The target was a CSN8/PSMD8/EIF3K domain-containing protein.

Target sequence: MAEAMKQTVGSMLKGIERYNPDNLPTLERYVEVQSRENSYDLEANLAVLKLYQFNPLSFNIDITCQILLKALTNLPHTDFILCKCLLYDKQKKSKEI

Starting antibody Fv, with its heavy (H:) and light (L:) chains each numbered sequentially: VH: EVKLHQSGAELVNPGASVKISCKAPGYTSNYNPMEWVKQRPGHGLEWIGEIIPAFGYTNYNEKFKDKATFTADTSSNTAYMQLSSLTSDDSAVYYCAKATIRYWGQGTTVTVSS VL: DIELTQSPSSMYASLGERVTITCKASQDIGARLNWFQQKPGKSPKTLIYHASQLMDGVPSRFSGSGSGQDYSLIISSLEFEDMGIYYCLQYYKLPWTFGGGTKLELK

Predicted structure:
Amino acid sequence: MAEAMKQTVGSMLKGIERYNPDNLPTLERYVEVQSRENSYDLEANLAVLKLYQFNPLSFNIDITCQILLKALTNLPHTDFILCKCLLYDKQKKSKEI
Amino acid sequence: EVKLHQSGAELVNPGASVKISCKAPGYTSNYNPMEWVKQRPGHGLEWIGEIIPAFGYTNYNEKFKDKATFTADTSSNTAYMQLSSLTSDDSAVYYCAKATIRYWGQGTTVTVSS
Amino acid sequence: DIELTQSPSSMYASLGERVTITCKASQDIGARLNWFQQKPGKSPKTLIYHASQLMDGVPSRFSGSGSGQDYSLIISSLEFEDMGIYYCLQYYKLPWTFGGGTKLELK
């Protein structure tokens, strides 16, 4: 499943559909598939975090945790730093309350 | 505004199968899920499951996994739900919905005769 | 599965009255909640998405609020056309689940 989804997700992310928040459920399903099938797609996972950044009401802590854990368990460590940078901007805004 | 058009009402015998169609406008994305929902007379709403047409990826509510089968034809922007082994409990109105259940079809009434 | 409990199950209200309908989730659902209105013989109509966002074409007398487990639909001044059944839906965790509904009737 993960391999078949990767090609179609890659095509989606190359076009304007990468900005469409209605595709968040699809990308979130793909994050969960990566966890179950022990696969890793950083580009797709970063797209989820970018959509949360632009659509803060859609933030999902459980999906975010799955993305971070995958980045930590896969090389290179720069993947986790990239994910953390996207979350830092979100956390900074929420902590000002 | 997304207008979803479903196939017409069905009167069927117990034990038969029925296939309901849901056509989305050509401008709608096949990358997000089409949802299917059941409403029995006097009952609430139940989520049956979903299909992501571009992927053929399906998720079924465990309650309906042996009852419903989803397919899609991306060239016609049409999703299908087949209900098998029909019983009186399957008599209901069935809806398709899009964009995380923000847009609803008009509903398809299925009546299973005795 | 995440349970949604709507309160009240039915109610009567007068024209011009402020109406509040609640939906309580069995766990935090991160504001991933929609509100629907259904009139007899019609398909549901979405009023609110993301707990608080008004759908286009929905009158401004409708509003949604809440976070975590506790959500409300508010009609600031009830009109005749607002009678029907109101449902909430969570889309935080599969399977998606609906509230049991709130039937709103005019006095």

All structures and effects described here came from computational prediction rather than measurement, and real binding may differ.

## Candidate 1

H:N32D, H:R102Y and L:Y92F in the binder greatly weakened predicted binding compared with the starting design, the first reference. The swaps removed a salt bridge to target Asp22 and the hydroxyl available to bond with target Asp62, and put an acid beside Asp22. Charge repulsion was plausible, but the candidate could not be placed reliably enough to tell.

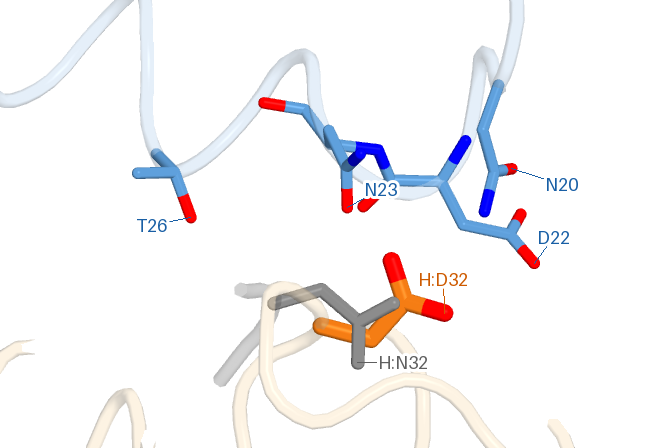
H:N32D laid onto the earlier pose near target Asp22 and Asn23, with the old side chain gray, the new one orange and target residues blue. In every panel, a dashed line is a polar contact in that particular model; a bond that most other predictions lack is treated as absent in the text.

## Candidate 2

H:Y31H, H:I52Q and L:Y92R made the modelled binding far worse. In the reference, H:Tyr31 lay against target Met12 and Glu17, H:Ile52 against target Thr26, and L:Tyr92 against target Asn60. More polar replacements may have spoiled that packing, though no dependable pose emerged.

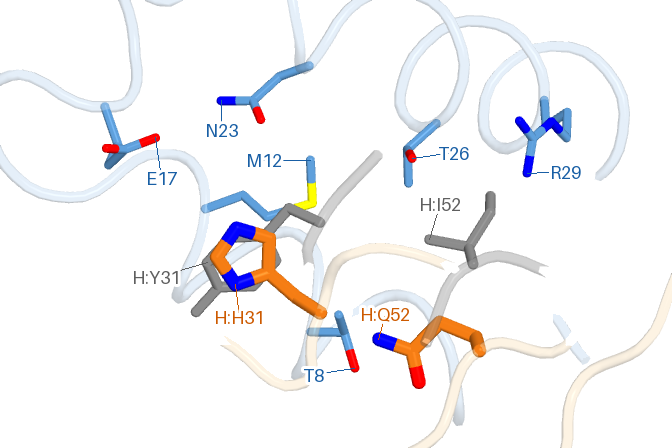
H:Y31H and H:I52Q with target Met12, Glu17 and Thr26.

## Candidate 3

So here's the deal with H:T28S plus L:W96Y: it was predicted to bind better, and became the reference. L:Trp96 had rested against target Arg29, whereas L:Tyr96 hydrogen-bonded to it. Neither residue at H:28 made a lasting contact, so the new bond was the likelier cause, although the swaps were not tested separately.

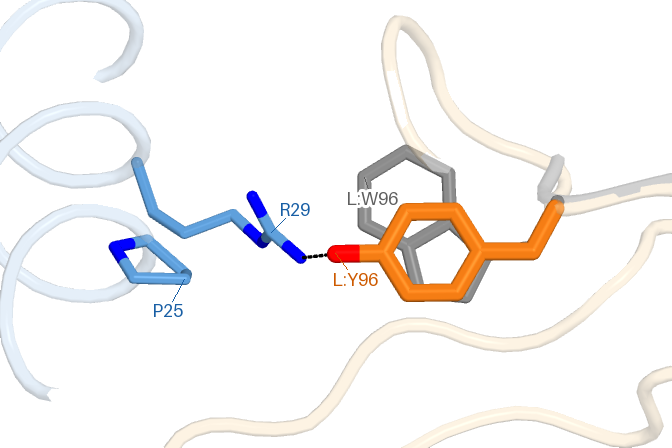
L:W96Y with target Pro25 and Arg29.

## Candidate 4

Binding-wise, H:R102K with L:L94M was predicted to be impaired. H:Lys102 kept the positive charge but lost the salt bridge to target Asp22, perhaps lacking arginine's reach. L:Met94 only grazed target Arg29, where leucine had packed. Elsewhere, L:Arg32 traded its salt bridge with target Glu28 for a bond to the backbone of target Phe59.

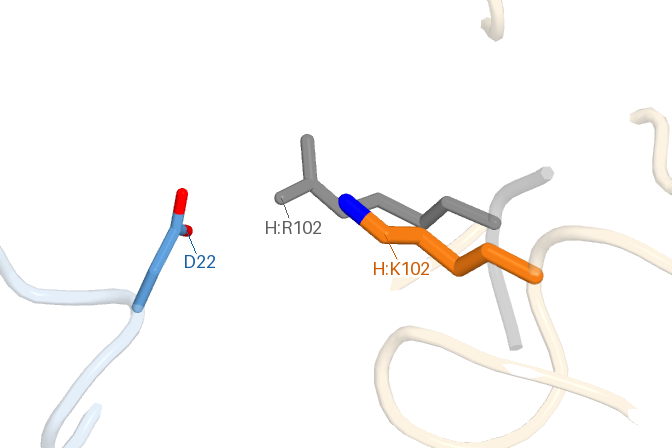
H:R102K with target Asp22.

## Candidate 5

Let's talk about H:N32D and L:R32L. Together they hurt predicted binding. H:Asp32 lost asparagine's hydrogen bond to target Asn23 and only brushed target Asp22. L:Leu32 leaned on target Asn60, but its nonpolar side chain could replace neither arginine's salt bridge to target Glu28 nor its bond to the backbone of target Ser58.

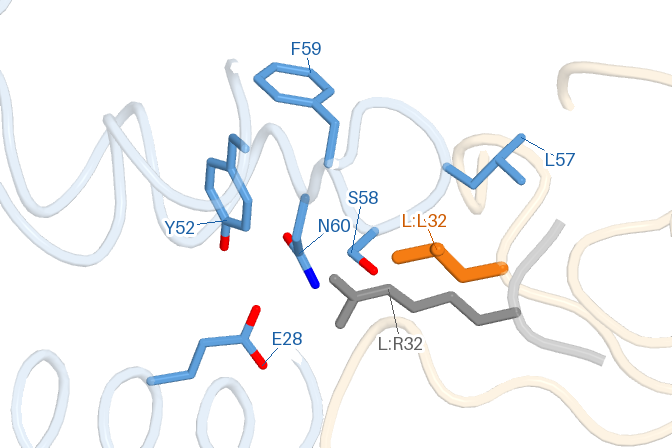
L:R32L with target Glu28, Ser58 and Asn60.

## Candidate 6

H:A54G and L:L94D weakened computed binding. L:Asp94 turned leucine's packing against target Arg29 into a salt bridge, while H:Gly54 gave up a faint touch on target Thr8. Meanwhile, H:Ser29 and H:Tyr31 let go of target Glu17, and H:Tyr31 also left target Met12. Those losses may have outweighed the new charge pair.

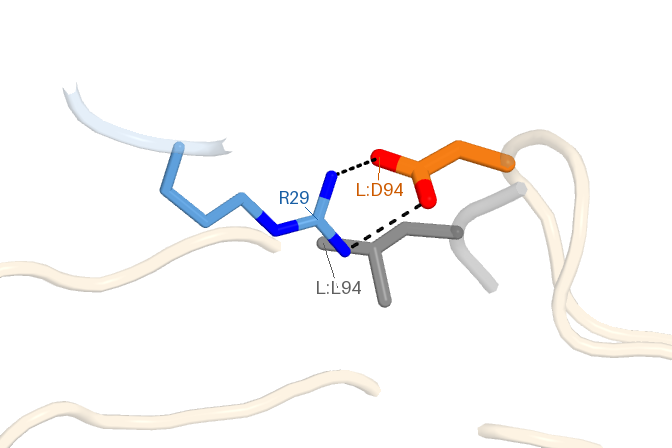
L:L94D with target Arg29.

## Candidate 7

H:F55Y and L:R32F made the antibody bind far worse in the prediction. H:Tyr55 covered the same target residues as phenylalanine (Met5, Thr8, Val9 and Thr26), but brought a hydroxyl to a fairly greasy patch. L:Phe32 lay along target Ser58 to Asn60 without arginine's polar bonds. Either could have been costly, and H:Tyr31 again lost its packing.

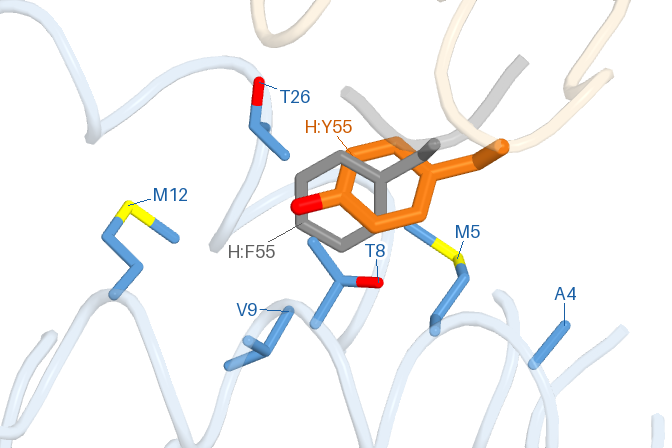
H:F55Y with target Met5, Thr8, Val9 and Thr26.

## Candidate 8

Here's the deal with H:P33D, H:R102N and L:Y92F: expected binding was much worse. The original residues had packed against target Pro25, paired with target Asp22 and hydrogen-bonded to target Asp62, respectively. Disturbing all three may have been too much, but the pose was too uncertain to reveal new contacts.

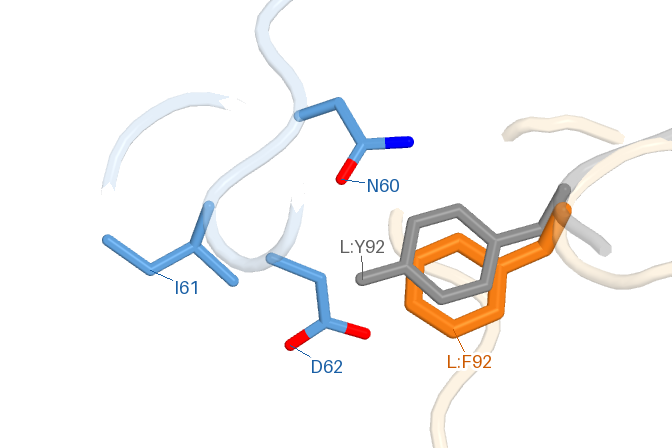
L:Y92F laid onto the earlier pose near target Asn60, Ile61 and Asp62.

## Candidate 9

In terms of binding, H:S29L, H:P33M and H:A99S brought a large predicted loss. H:Leu29 could not keep serine's hydrogen bond to target Glu17, and H:Ser99 lost a glancing contact with target Asp22. H:Met33 reached target Arg29 as well as Pro25, but neighbouring H:Asn32 came away from target Asp22 and Asn23. The rigid proline may have been holding that loop in shape.

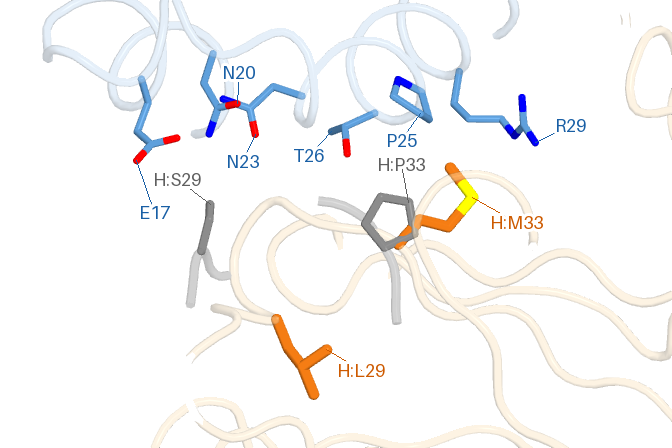
H:P33M and H:S29L with target Glu17, Pro25 and Arg29.

## Candidate 10

Let's look at H:F55M, H:R102N and L:Y92E. They left predicted binding about the same, and the reference stayed. H:Met55 kept most of phenylalanine's packing, missing only target Val9. Yet H:Asn102 lost the salt bridge to target Asp22, L:Glu92 sat near the like-charged target Asp62, and L:Arg32 shifted from target Glu28 toward Phe59 and Asn60. The contacts did not explain why this was tolerated.

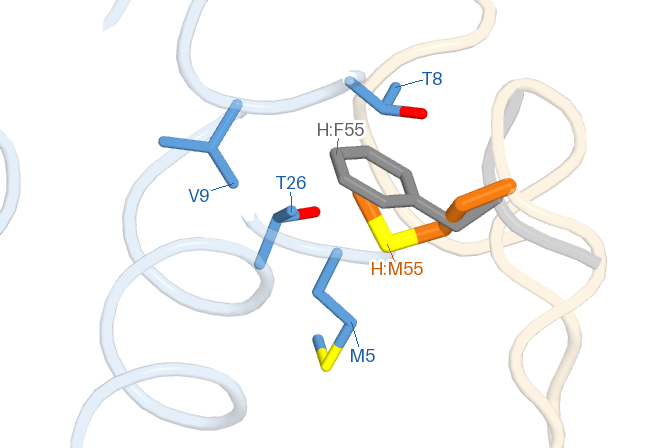
H:F55M with target Met5, Thr8, Val9 and Thr26.

## Candidate 11

H:I52D, H:Y57Q and H:N59D sharply weakened modelled binding. H:Tyr57 had spanned target Met1, Met5 and Val33 and hydrogen-bonded to target Arg36; glutamine met only target Arg29. H:Asp52 added a hydrogen bond to target Thr26, while H:Asp59, like asparagine, hardly reached Arg29. L:Leu94 and L:Tyr96 both lost hold of that arginine, so the lost contacts probably outweighed the gains.

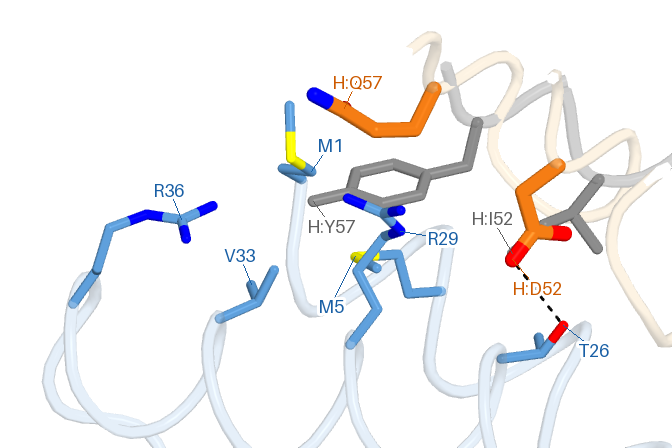
H:Y57Q and H:I52D with target Met1, Met5, Thr26, Arg29, Val33 and Arg36.

## Candidate 12

H:T100S, L:M55K and L:Y91H made predicted binding better, and all three were carried into the new reference. H:Ser100 only skimmed target Pro25, as threonine had, and neither light-chain position held a consistent contact before or after. H:Ser29 even lost its bond to target Glu17. The contacts offered no explanation, though an indirect effect on loop shape was possible.

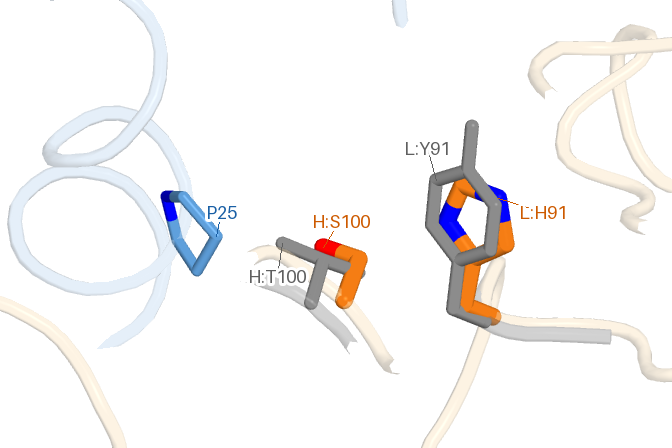
H:T100S and L:Y91H with target Pro25.

## Candidate 13

So here's how H:S100W plus L:K93R went: it was expected to bind worse. Both original residues had scarcely met the target. H:Trp100 now pressed against target Leu24, Pro25 and Glu28, and L:Arg93 formed a salt bridge with target Asp62. However, H:Tyr57 lost target Met5, so the added bulk may have nudged the binder out of a better fit.

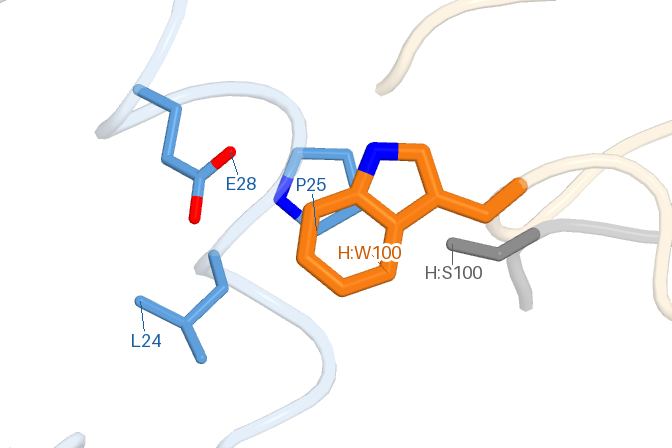
H:S100W with target Leu24, Pro25 and Glu28.

## Candidate 14

Binding-wise, the candidate with H:N32Q, L:L33F and L:S52K was essentially unchanged in the prediction, and was not kept. H:Gln32, another neutral amide, preserved the contacts with target Asp22 and Asn23. L:Lys52 newly reached target Leu57, while L:Phe33 stayed out of the interface. Packing gains may have been offset by H:Tyr31 leaving target Glu17 and H:Tyr57 leaving target Met5.

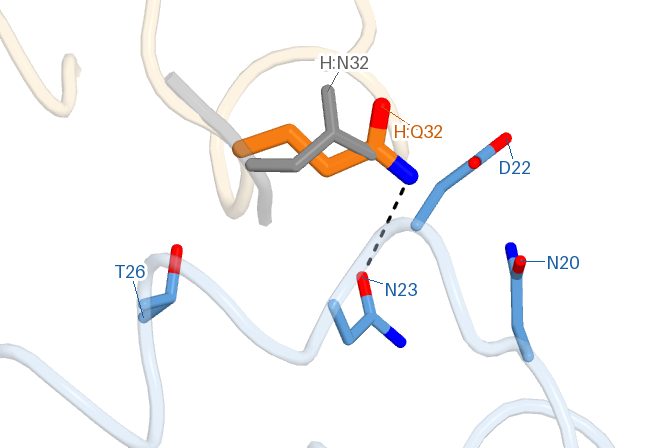
H:N32Q with target Asp22 and Asn23.

## Candidate 15

Let's talk about H:Y57Q and L:L94D. They badly hurt computed binding. Of tyrosine's broad footprint, H:Gln57 retained only target Met5. L:Asp94 again replaced packing on target Arg29 with a salt bridge, but L:Tyr96 lost its bond to that residue. The acid may have drawn the arginine away, compounding the loss of the aromatic ring.

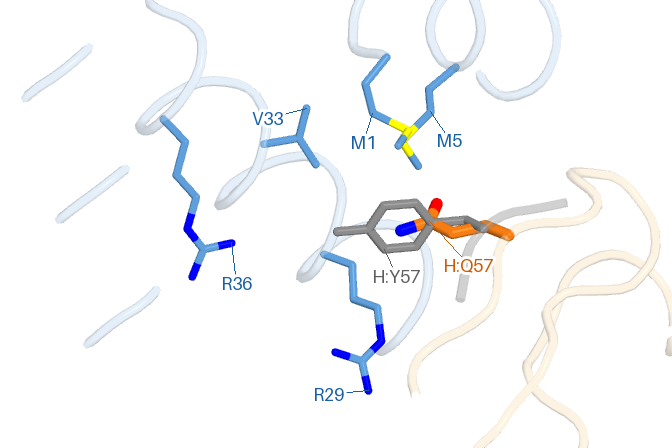
H:Y57Q with target Met1, Met5, Arg29, Val33 and Arg36.

## The resulting design

Candidate 12 was the best overall, with far better predicted binding than the start and a confidently modelled interface. It carried H:T28S, H:T100S, L:M55K, L:Y91H and L:W96Y, and in this complex H:Ser28 rested against target Glu17.

Final sequence: VH: EVKLHQSGAELVNPGASVKISCKAPGYSSNYNPMEWVKQRPGHGLEWIGEIIPAFGYTNYNEKFKDKATFTADTSSNTAYMQLSSLTSDDSAVYYCAKASIRYWGQGTTVTVSS VL: DIELTQSPSSMYASLGERVTITCKASQDIGARLNWFQQKPGKSPKTLIYHASQLKDGVPSRFSGSGSGQDYSLIISSLEFEDMGIYYCLQHYKLPYTFGGGTKLELK

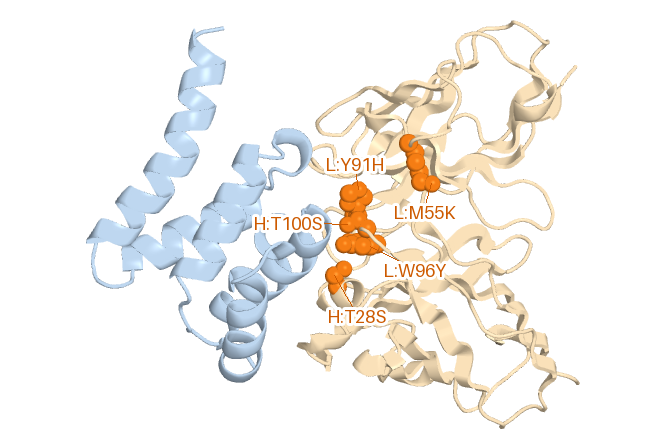
The whole final complex, with the target pale blue, the binder pale orange and side chains that differ from the start as orange spheres.

## What this target wanted

Because swaps always came in groups, preferences at single positions remained inferences. The predictions favored broad packing against the target's N-terminal helices: tyrosine at H:57 across Met1, Met5 and Val33, tyrosine at H:31 on Met12 and Glu17, and a hydrophobic residue at H:55, where phenylalanine was retained and methionine appeared tolerable. Proline at H:33 and isoleucine at H:52 covered target Pro25 and Thr26.

Around target Arg29, they favored a salt bridge from H:Glu50, nonpolar packing from L:Leu94 and a hydrogen bond from L:Tyr96. A neutral amide at H:32 suited target Asp22 and Asn23. Arginines at H:102 and L:32 matched target Asp22 and Glu28, although one candidate lost both salt bridges at no clear predicted cost.

The predictions went against candidates with aspartate at H:32 or L:94, glutamine at H:57, a nonpolar residue at L:32, a replacement for H:Pro33, or tryptophan at H:100. Extra salt bridges and added bulk did not pay off when established contacts slipped, and both predicted gains came from sets of swaps that left the central packing in place.